# Reading a minibinder's interface with a DUF4843 protein

The starting design is a 71-residue minibinder that lays a small β-sheet and a long loop against its target, a DUF4843 domain-containing protein from Chitinophaga. All structures and binding effects described here are computer predictions, not measurements.

Target sequence: MPKKLTLLAVAAFALLLAACKDDTDVTPKRKFISFKMDNKVMLSEQIHRAFYSPGDLTDADPTNDHSEMLITGYSYNRDVINLRITSPLPQLTPGIYTNAEFGTEMIMEMNPSLELVGADYNFGDLSITIHSMKDSVVVGEFNGTLVSMDDGSLKTISDGYFRVIYRNYP

Starting binder: MKMKRFTFRTFDAKGKERTYVLALSDKGRFSVFLLLEPDEIEAGFPPYQSVGVSKDNLPLYDAVKEIIKKQ

Here is the predicted structure of the unmutated complex.
């Protein structure tokens, strides 16, 4: 029986490799932002944009040595989803970014109530992990707790994910 | 924690009238956001961007004015 089990394991592994090869997939990799807010699924699939601003160490102005990524998405219900990632370094790299840094933030405007909820330097909790920035695509995960700016209620963010195309912003 | 939000218009350091949002807690901490204009939003920029936060030992009005003057 070990030879039959070994052959099945090799075949299963080969099928997994073939199934996981996105280079052979005729459909493009999906670009989207998704998360749960108080266990309700939120999705931005059709309308999202991102801008990347690396720092500039070549001039004498040290105030532009920081780098940032601006990610904006719109849900099907037209809620606005803003993620901003700020680093004191001139390049964003894979790693963990939190709202302990001024400018790392998540802001949402809910439709149709216009309720504004967010996490920033002063309010809430936010952790954003960048997994990759390659071929003008940024991929990452996020989680946290947003604070309603209208009444102070908390919204839990879990299972946050993004894969979005970014452009350099001069 | 209790929060209140105030939307207002005033002139930035360049003399341009802009819309701001003040998010204020009952403990006196606050954040100030710039609300972008429709043409900026259509270009794909986030509609709300933090431009400053509370600092210790300033009255609210003076702290907010200082933030906006540095825009």
């Amino acid at each position: 029986m070990p030879k039959k089990l070994t052959l099945l394991a090799v075949a299963a592994f080969a099928l997994l490799l073939a199934a996981c090869k996105d280079d052979t997939d005729v459909t493009p990799k999906r670009k989207f932002i998704s998360f749960k807010m108080d266990n309700k699924v939120m999705l931005s699939e059709q309308i999202h944009r991102a801008f990347y601003s690396p720092g500039d160490l070549t001039d004498a102005d040290p105030t532009n040595d920081h780098s940032e990524m601006l990610i904006t998405g719109y849900s099907y219900n037209r809620d606005v989803i803003n993620l901003r990632i700020t680093s004191p370094l001139p390049q964003l790299t894979p790693g963990i970014y939190t709202n302990a840094e001024f400018g790392t933030e998540m802001i949402m405007e809910m439709n149709p109530s216009l309720e504004l909820v967010g996490a920033d330097y002063n309010f809430g909790d936010l952790s954003i992990t960048i997994h990759s920035m390659k071929d003008s695509v940024v991929v990452g995960e996020f989680n946290g707790t947003l604070v309603s700016m209208d009444d102070g209620s908390l919204k839990t963010i879990s299972d946050g994910y993004f894969r979005v195309i970014y452009r350099n912003y001069p | 924690m209790k929060m209140k939000r105030f939307t207002f218009r005033t002139f930035d350091a360049k003399g341009k009238e802009r819309t701001y949002v003040l998010a204020l807690s009952d403990k006196g901490r606050f954040s100030v956001f710039l609300l972008l204009e429709p043409d900026e939003i259509e270009a794909g920029f986030p509609p709300y961007q933090s431009v400053g936060v509370s600092k210790d030992n300033l009255p609210l009005y003076d702290a907010v004015k200082e933030i906006i003057k540095k825009q």

The binder's N-terminus and first three strands gather around the target's Phe123 and Met149, with polar links to Asp120, Asn122 and Asp150. The long loop lies over the target's Phe51, Leu70, Val80 and Tyr169, then leads into strand 4, which meets Arg84, Glu105 and Glu109.

Each mutant is compared with the template, the best design so far. Swaps always refer to binder positions.

## The central strands and adjoining loop

Q: What happens when F33H in strand 3 is combined with I41F and A43V in the long loop?

A: The mutant ranks far worse. Phe33 lies against the target's Ile107 and Met149, whereas the more polar His33 keeps only Met149. Phe41 finds no lasting partner, Val43 settles against the target's His48 and Arg49, and binder Phe45 leaves Phe51 and Tyr169. Lost hydrophobic contact is a plausible cause, but no single swap can be blamed.

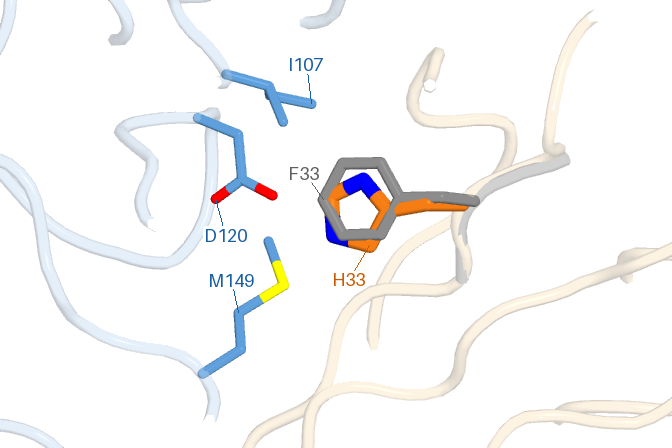
F33H is shown near the target's Ile107, Asp120 and Met149, with the old side chain gray, the new one orange and target residues blue. Dashes in these pictures mark polar contacts in a single prediction; some don't hold up in repeat predictions, and the text doesn't count them.

Q: How does Y48I, in strand 4, compare with the template?

A: Predicted affinity falls. Tyr48 touches the target's Ile107, Glu109 and Leu116 and hydrogen-bonds to Glu109. Ile48 gains a backbone hydrogen bond to the target's Asn82, but loses Leu116 and the bond to Glu109. The shorter side chain probably cannot replace tyrosine's reach and hydroxyl group.

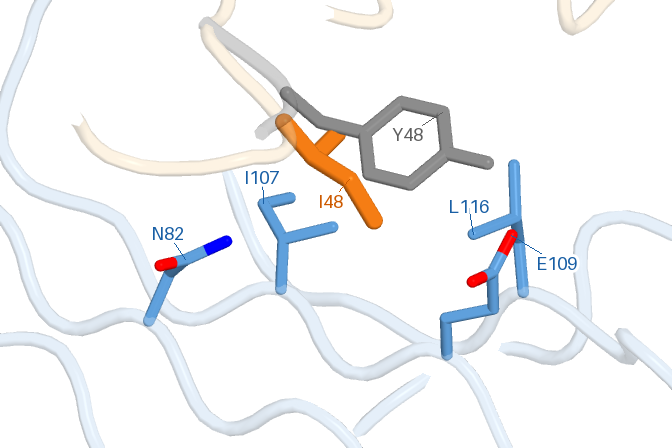
Y48I is shown with the target's Asn82, Ile107, Glu109 and Leu116.

Q: What do M3Y, S31V and Y48H do across strands 1, 3 and 4?

A: Predicted binding is far weaker, and the binder cannot be placed reliably. In the template, Met3 nestles among the target's Phe123, Met149 and Gly152, while Ser31 and Tyr48 hydrogen-bond to Asp120 and Glu109, respectively. Valine lacks serine's hydroxyl and tyrosine is bulkier than methionine, but these effects cannot be separated.

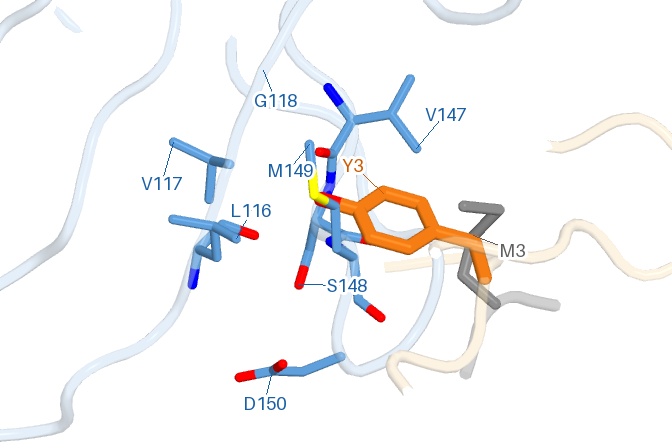
M3Y is overlaid on the template's pose near the target's Leu116, Val147 and Met149.

Q: How do S31W and F33R in strand 3 fare with P47M in the loop?

A: This combination ranks far worse, with no dependable binding geometry. Tryptophan may crowd the spot where Ser31 meets the target's Asp120, and arginine brings charge to Phe33's hydrophobic seat on Ile107 and Met149. The effect of replacing Pro47, which rests on the target's Val80, cannot be read from this mutant.

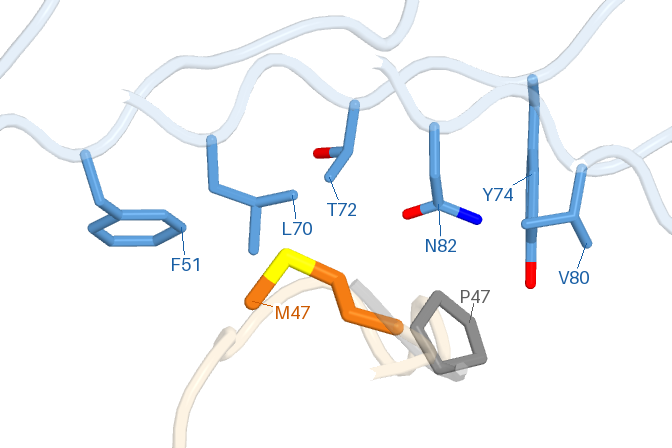
P47M is shown with the target's Leu70, Thr72, Tyr74, Val80 and Asn82.

Q: What follows from F30Y in strand 3, P46R in the loop and S50Q in strand 4?

A: Predicted affinity falls steeply, and the binder's position becomes uncertain. In the template, Phe30 and Ser50 make backbone hydrogen bonds, the former to the target's Asn122 and the latter to Arg84 and Glu105. Pro46 sits on the target's Leu70 and Asn82. Larger side chains or a looser loop could disturb this close fit.

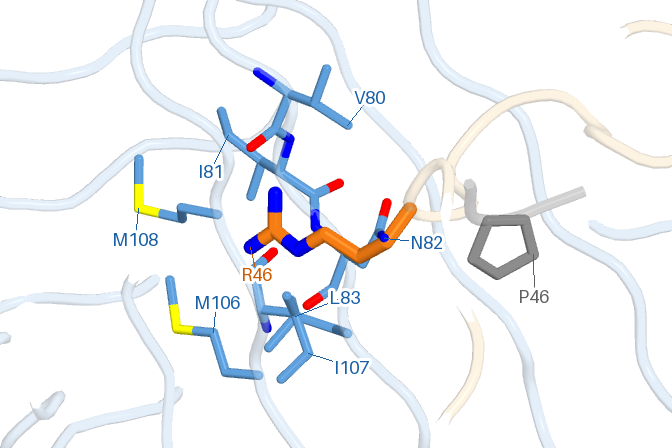
P46R is overlaid on the template's pose near the target's Val80, Asn82 and Ile107.

## The N-terminus and the edges of the interface

Q: What is the effect of M1H, at the binder's N-terminus?

A: The mutant ranks far worse. Met1 lies against the target's Phe123 and Val147, but His1 only grazes Asp151 and Gly152. Binder Phe45, Pro46 and Ser50 also lose contacts. A flexible, nonpolar side chain seems to suit this hydrophobic patch better than a polar ring.

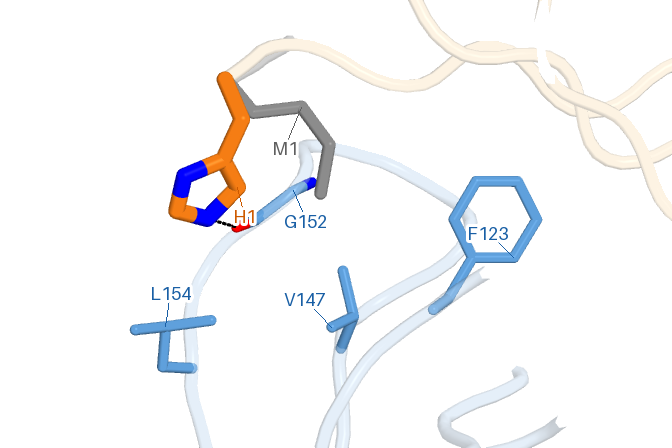
M1H is shown with the target's Phe123, Val147, Gly152 and Leu154.

Q: What comes of V21L in strand 2, A43H in the loop and S50M in strand 4?

A: Predicted binding is much weaker, and no trustworthy pose emerges. In the template, Val21 brushes the target's Leu116, Ala43 brushes Arg49 and Phe51, and Ser50 sits against Phe102. Each swap adds bulk, so crowding is possible, though its source is unknown.

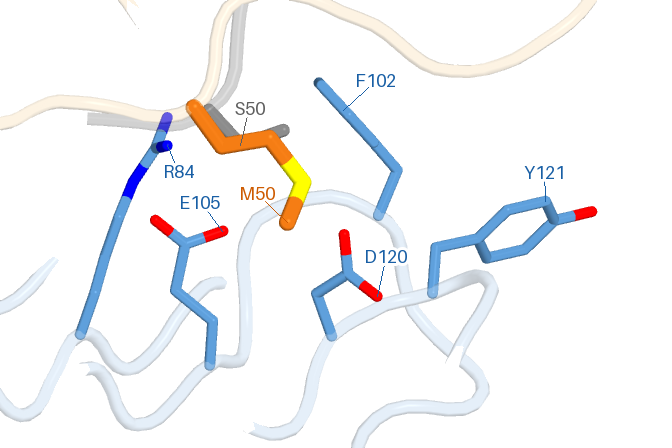
S50M is overlaid on the template's pose near the target's Arg84, Phe102 and Glu105.

Q: How does the single loop swap A43E rank?

A: It ranks far worse, leaving the docking unresolved. Ala43 makes only glancing contact with the target's Arg49 and Phe51, and glutamate might have been expected to pair with that arginine. The contacts do not explain the loss. The starting design carries on as the template.

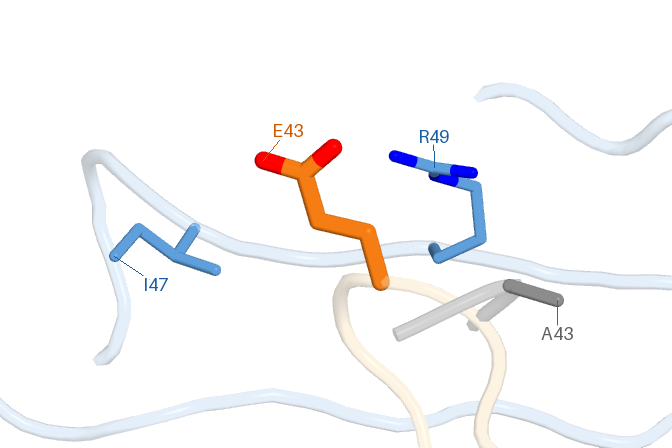
A43E is overlaid on the template's pose beside the target's Ile47 and Arg49.

## The long loop and its neighbors

Q: What does the loop swap P47M do by itself?

A: Predicted affinity rises, and this mutant becomes the template. Pro47 touches the target's Val80, whereas Met47 reaches Thr72 and Asn82. The loop rearranges: binder Phe45 trades the target's Phe51 and Tyr169 for Thr72, and binder Glu42 forms a salt bridge with Arg167. A longer, nonrigid residue may let this version of the loop seat better.

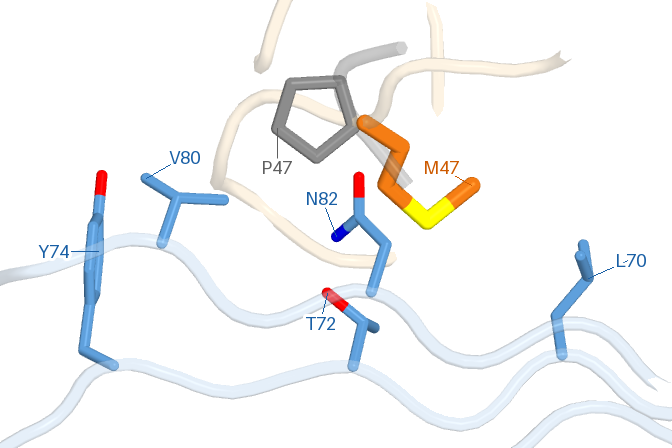
P47M is shown among the target's Leu70, Thr72, Tyr74, Val80 and Asn82.

Q: How does the loop respond to E42P with M47I?

A: The pair ranks better, and both swaps are carried forward. Pro42 gives up glutamate's salt bridge to the target's Arg167 and rests on Phe51 and Tyr169, aromatic rings that suit its nonpolar ring. Ile47 keeps methionine's contacts with the target's Thr72 and Asn82, while binder Phe45 gains Val80. This mutant alone cannot apportion the credit.

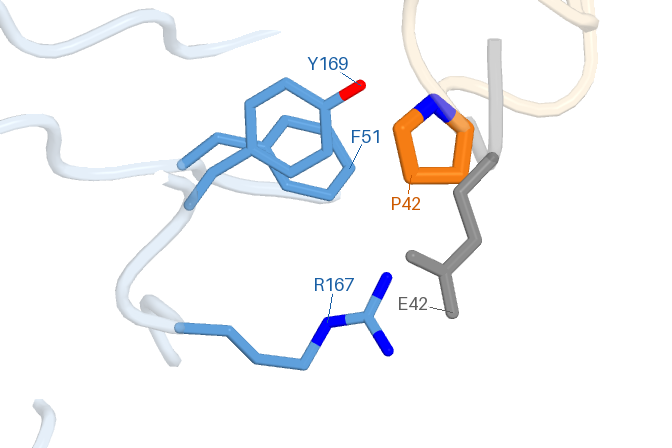
E42P is shown with the target's Phe51, Arg167 and Tyr169.

Q: What about A23E in strand 2, S31Y in strand 3 and G44P in the loop?

A: Predicted binding is far weaker, with no convincing placement of the binder. The template's Ala23 and Ser31 fit against the target's Met149 and Phe123, respectively, where charge or bulk may be unwelcome. Proline also restricts the backbone at Gly44, which skims the target's Arg49. Any of these could contribute.

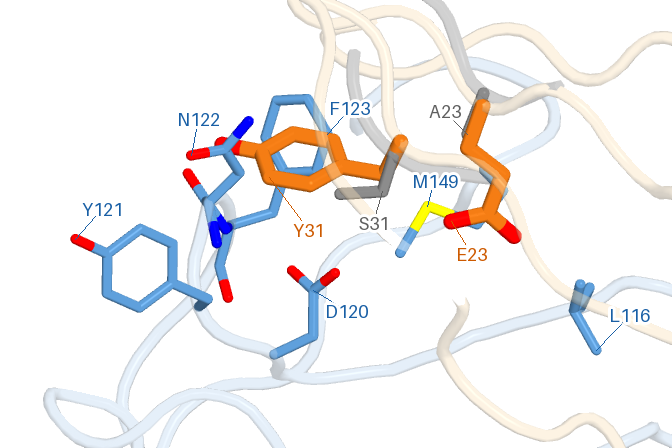
S31Y and A23E are overlaid on the template's pose near the target's Asp120, Phe123 and Met149.

Q: What happens when P42E puts glutamate back in the loop?

A: The ranking is about the same, so the template keeps Pro42. Glu42 loses the target's Tyr169 but still touches Phe51 and restores the salt bridge to Arg167. The two arrangements appear interchangeable, which suggests that Ile47 supplied most of the earlier pair's gain.

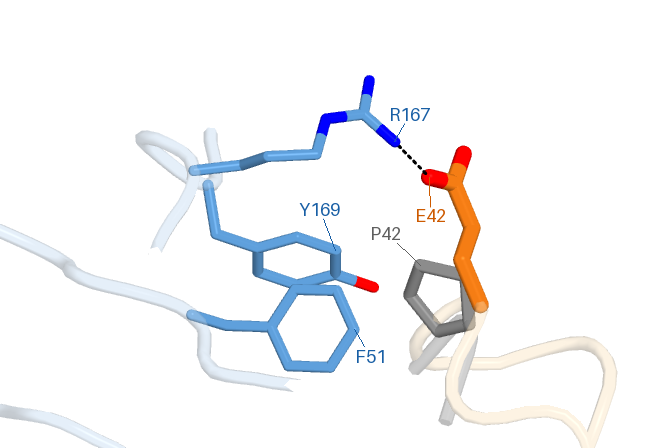
P42E is shown beside the target's Phe51, Arg167 and Tyr169.

Q: And when I47P returns proline to its starting position?

A: Predicted affinity falls sharply. Ile47 contacts the target's Thr72 and Asn82, while Pro47 shifts back to Val80. Binder Glu40 also loses its backbone hydrogen bond to the target's Tyr169, and binder Phe33 loses Asp120. With these neighbors, proline seems to seat the loop less well.

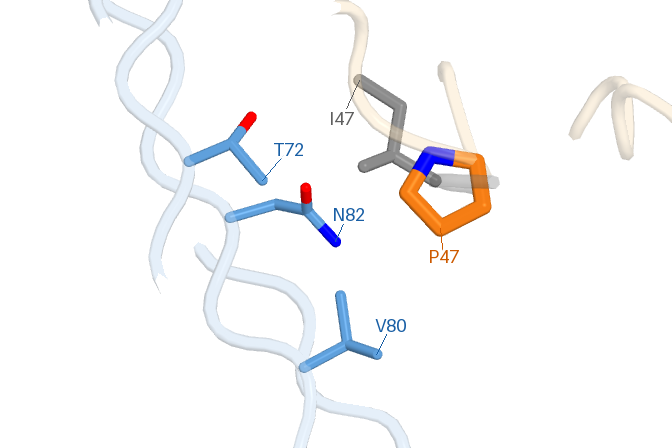
I47P is shown with the target's Thr72, Val80 and Asn82.

## Polar contacts and the loop's rim

Q: How do K2I near the N-terminus, R5K in strand 1 and E40Q in the loop perform?

A: The mutant ranks worse. Like Arg5, Lys5 bonds to the backbone of the target's Leu114 and pairs with Asp150, and it adds contact with Met149. Position 2 still grazes the target's Asp151, and Gln40 keeps the backbone bond to Tyr169. The loop shifts somewhat, but the contacts offer no clear explanation.

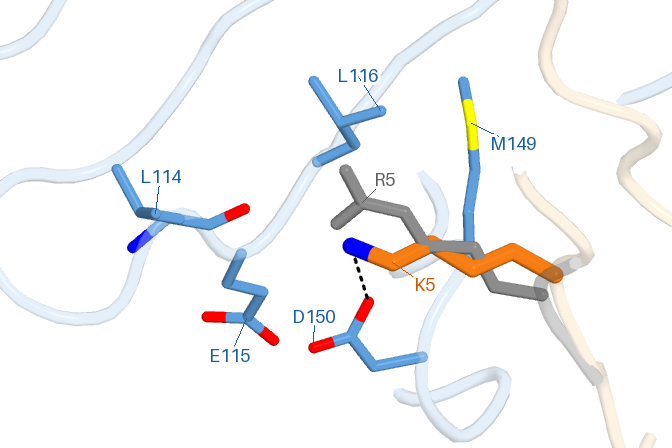
R5K is shown with the target's Leu114, Leu116, Met149 and Asp150.

Q: What does S31D do in strand 3?

A: Predicted binding is much weaker, and the pose can no longer be trusted. Ser31 hydrogen-bonds to the target's Asp120 and lies against Phe123. Aspartate would put one negative charge beside another, probably causing repulsion. Together with the valine, tryptophan and tyrosine mutants, this isolated swap suggests a need for a small, neutral hydrogen-bond donor.

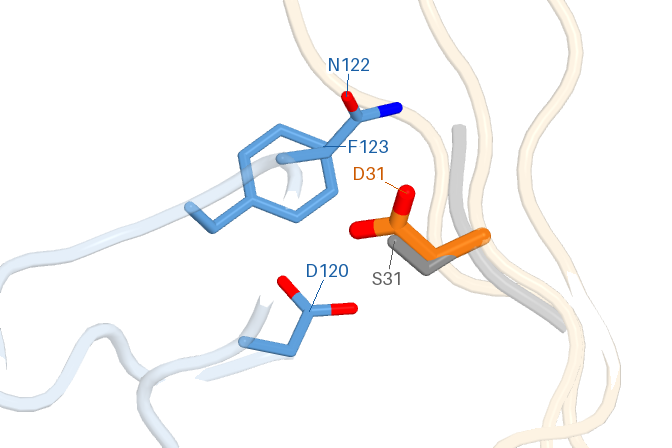
S31D is overlaid on the template's pose near the target's Asp120, Asn122 and Phe123.

Q: Where does the loop swap I41T rank?

A: It ranks about level with the template, which is retained. Ile41 by now rests on the target's Phe51, Leu70 and Tyr169, while the smaller, more polar Thr41 makes no persistent contact. Binder Ala43 picks up Phe51 and may partly compensate.

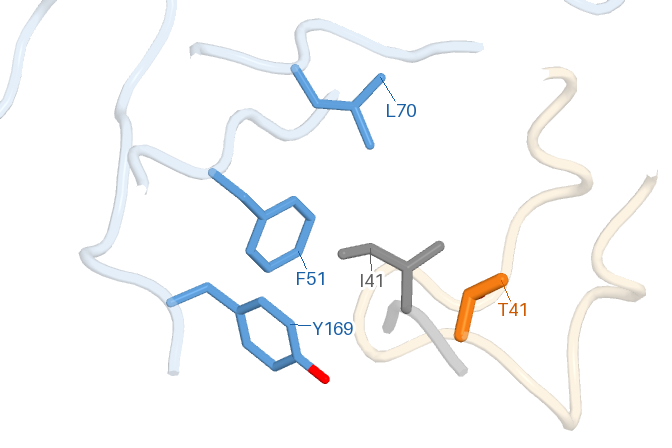
I41T is shown with the target's Phe51, Leu70 and Tyr169.

Q: What is the result of R5Q in strand 1 with E40D in the loop?

A: Predicted affinity holds roughly steady, and neither swap is kept. Gln5 touches the target's Met149 but loses arginine's bonds to Leu114 and Asp150. Asp40 preserves the backbone bond to the target's Tyr169, and binder Ser50 gains a hydrogen bond to Asp120. The salt bridge appears dispensable in this combination.

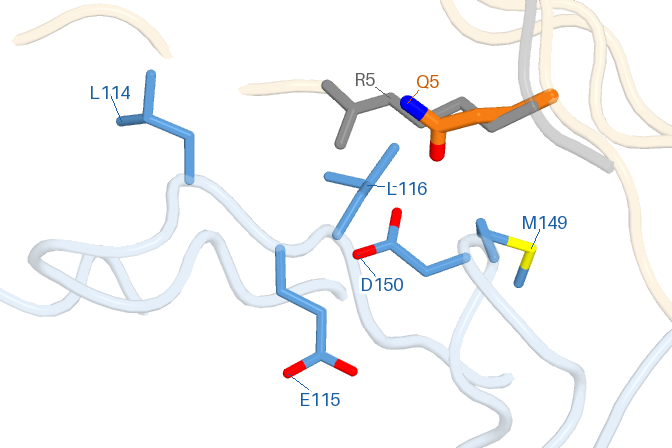
R5Q is shown beside the target's Leu114, Leu116, Met149 and Asp150.

Q: How does R29K in strand 3 fare with G44I and I47P in the loop?

A: Predicted binding is stronger, and all three swaps are kept. Lys29 preserves arginine's contacts with the target's Asn122 and Phe123. Ile44 leans on the target's Arg49, which glycine only skimmed, while Pro47 just brushes Leu70 and Asn82. Binder Pro42 gains a backbone bond to Arg49, and Ser31 bonds to Asn122. Since I47P alone ranks far worse, its partners presumably offset or alter its effect, though neither is tested separately.

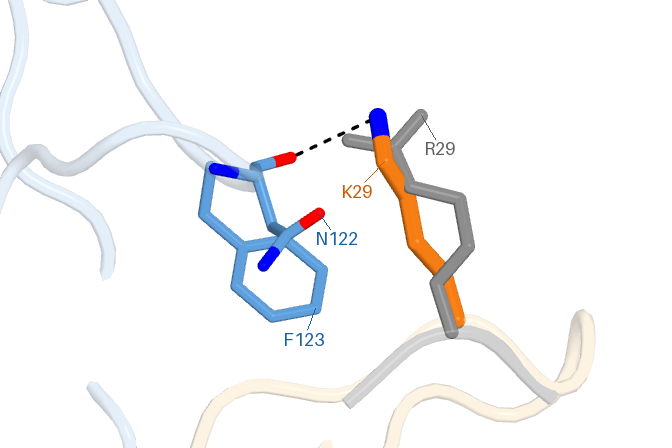
R29K is shown with the target's Asn122 and Phe123.

## The whole interface

That mutant is the best design overall. It ranks far better than the start and has a confidently predicted interface. Position 47 is proline again, so the net swaps are R29K, E42P and G44I.

Final binder: MKMKRFTFRTFDAKGKERTYVLALSDKGKFSVFLLLEPDEIPAIFPPYQSVGVSKDNLPLYDAVKEIIKKQ

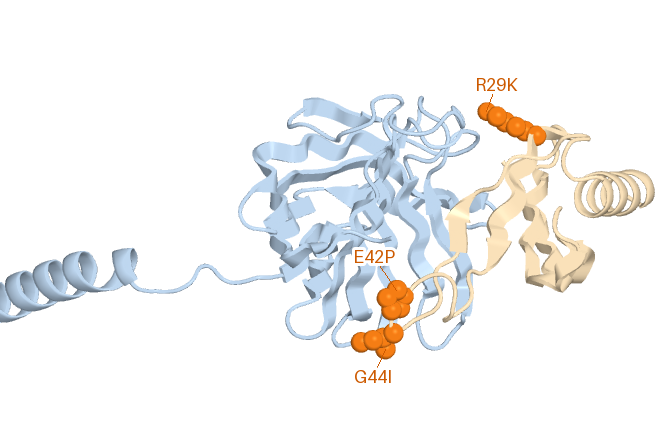
The final complex is shown with the target pale blue, the binder pale orange and side chains that differ from the start as orange spheres.

The predictions favor nonpolar cover for the target's Phe123, Val147, Met149 and Ile107, supplied by binder Met1, Met3, Ala23 and Phe33. They also favor a small hydrogen-bond donor at binder position 31, facing the target's Asp120 and Asn122, and tyrosine over isoleucine at 48, reaching Leu116. Binder Phe30 and Ser50 supply backbone hydrogen bonds. Arg5 pairs with the target's Asp150, although its charge seems optional.

The long loop ranks best with mostly nonpolar side chains against the target's Arg49, Phe51, Tyr74, Val80 and Tyr169. Binder position 41 tolerates threonine, and 42 takes proline or glutamate. Position 47 depends on context: methionine or isoleucine outranks proline beside Gly44 and Arg29, yet proline appears in the best design with Ile44 and Lys29.

The clearest swaps to avoid are histidine at binder position 1, aspartate at 31, glutamate at 43 and isoleucine at 48. Bulk at 31 or 50 and polar residues at 33 are also disfavored by the predictions, though that evidence comes only from combined swaps.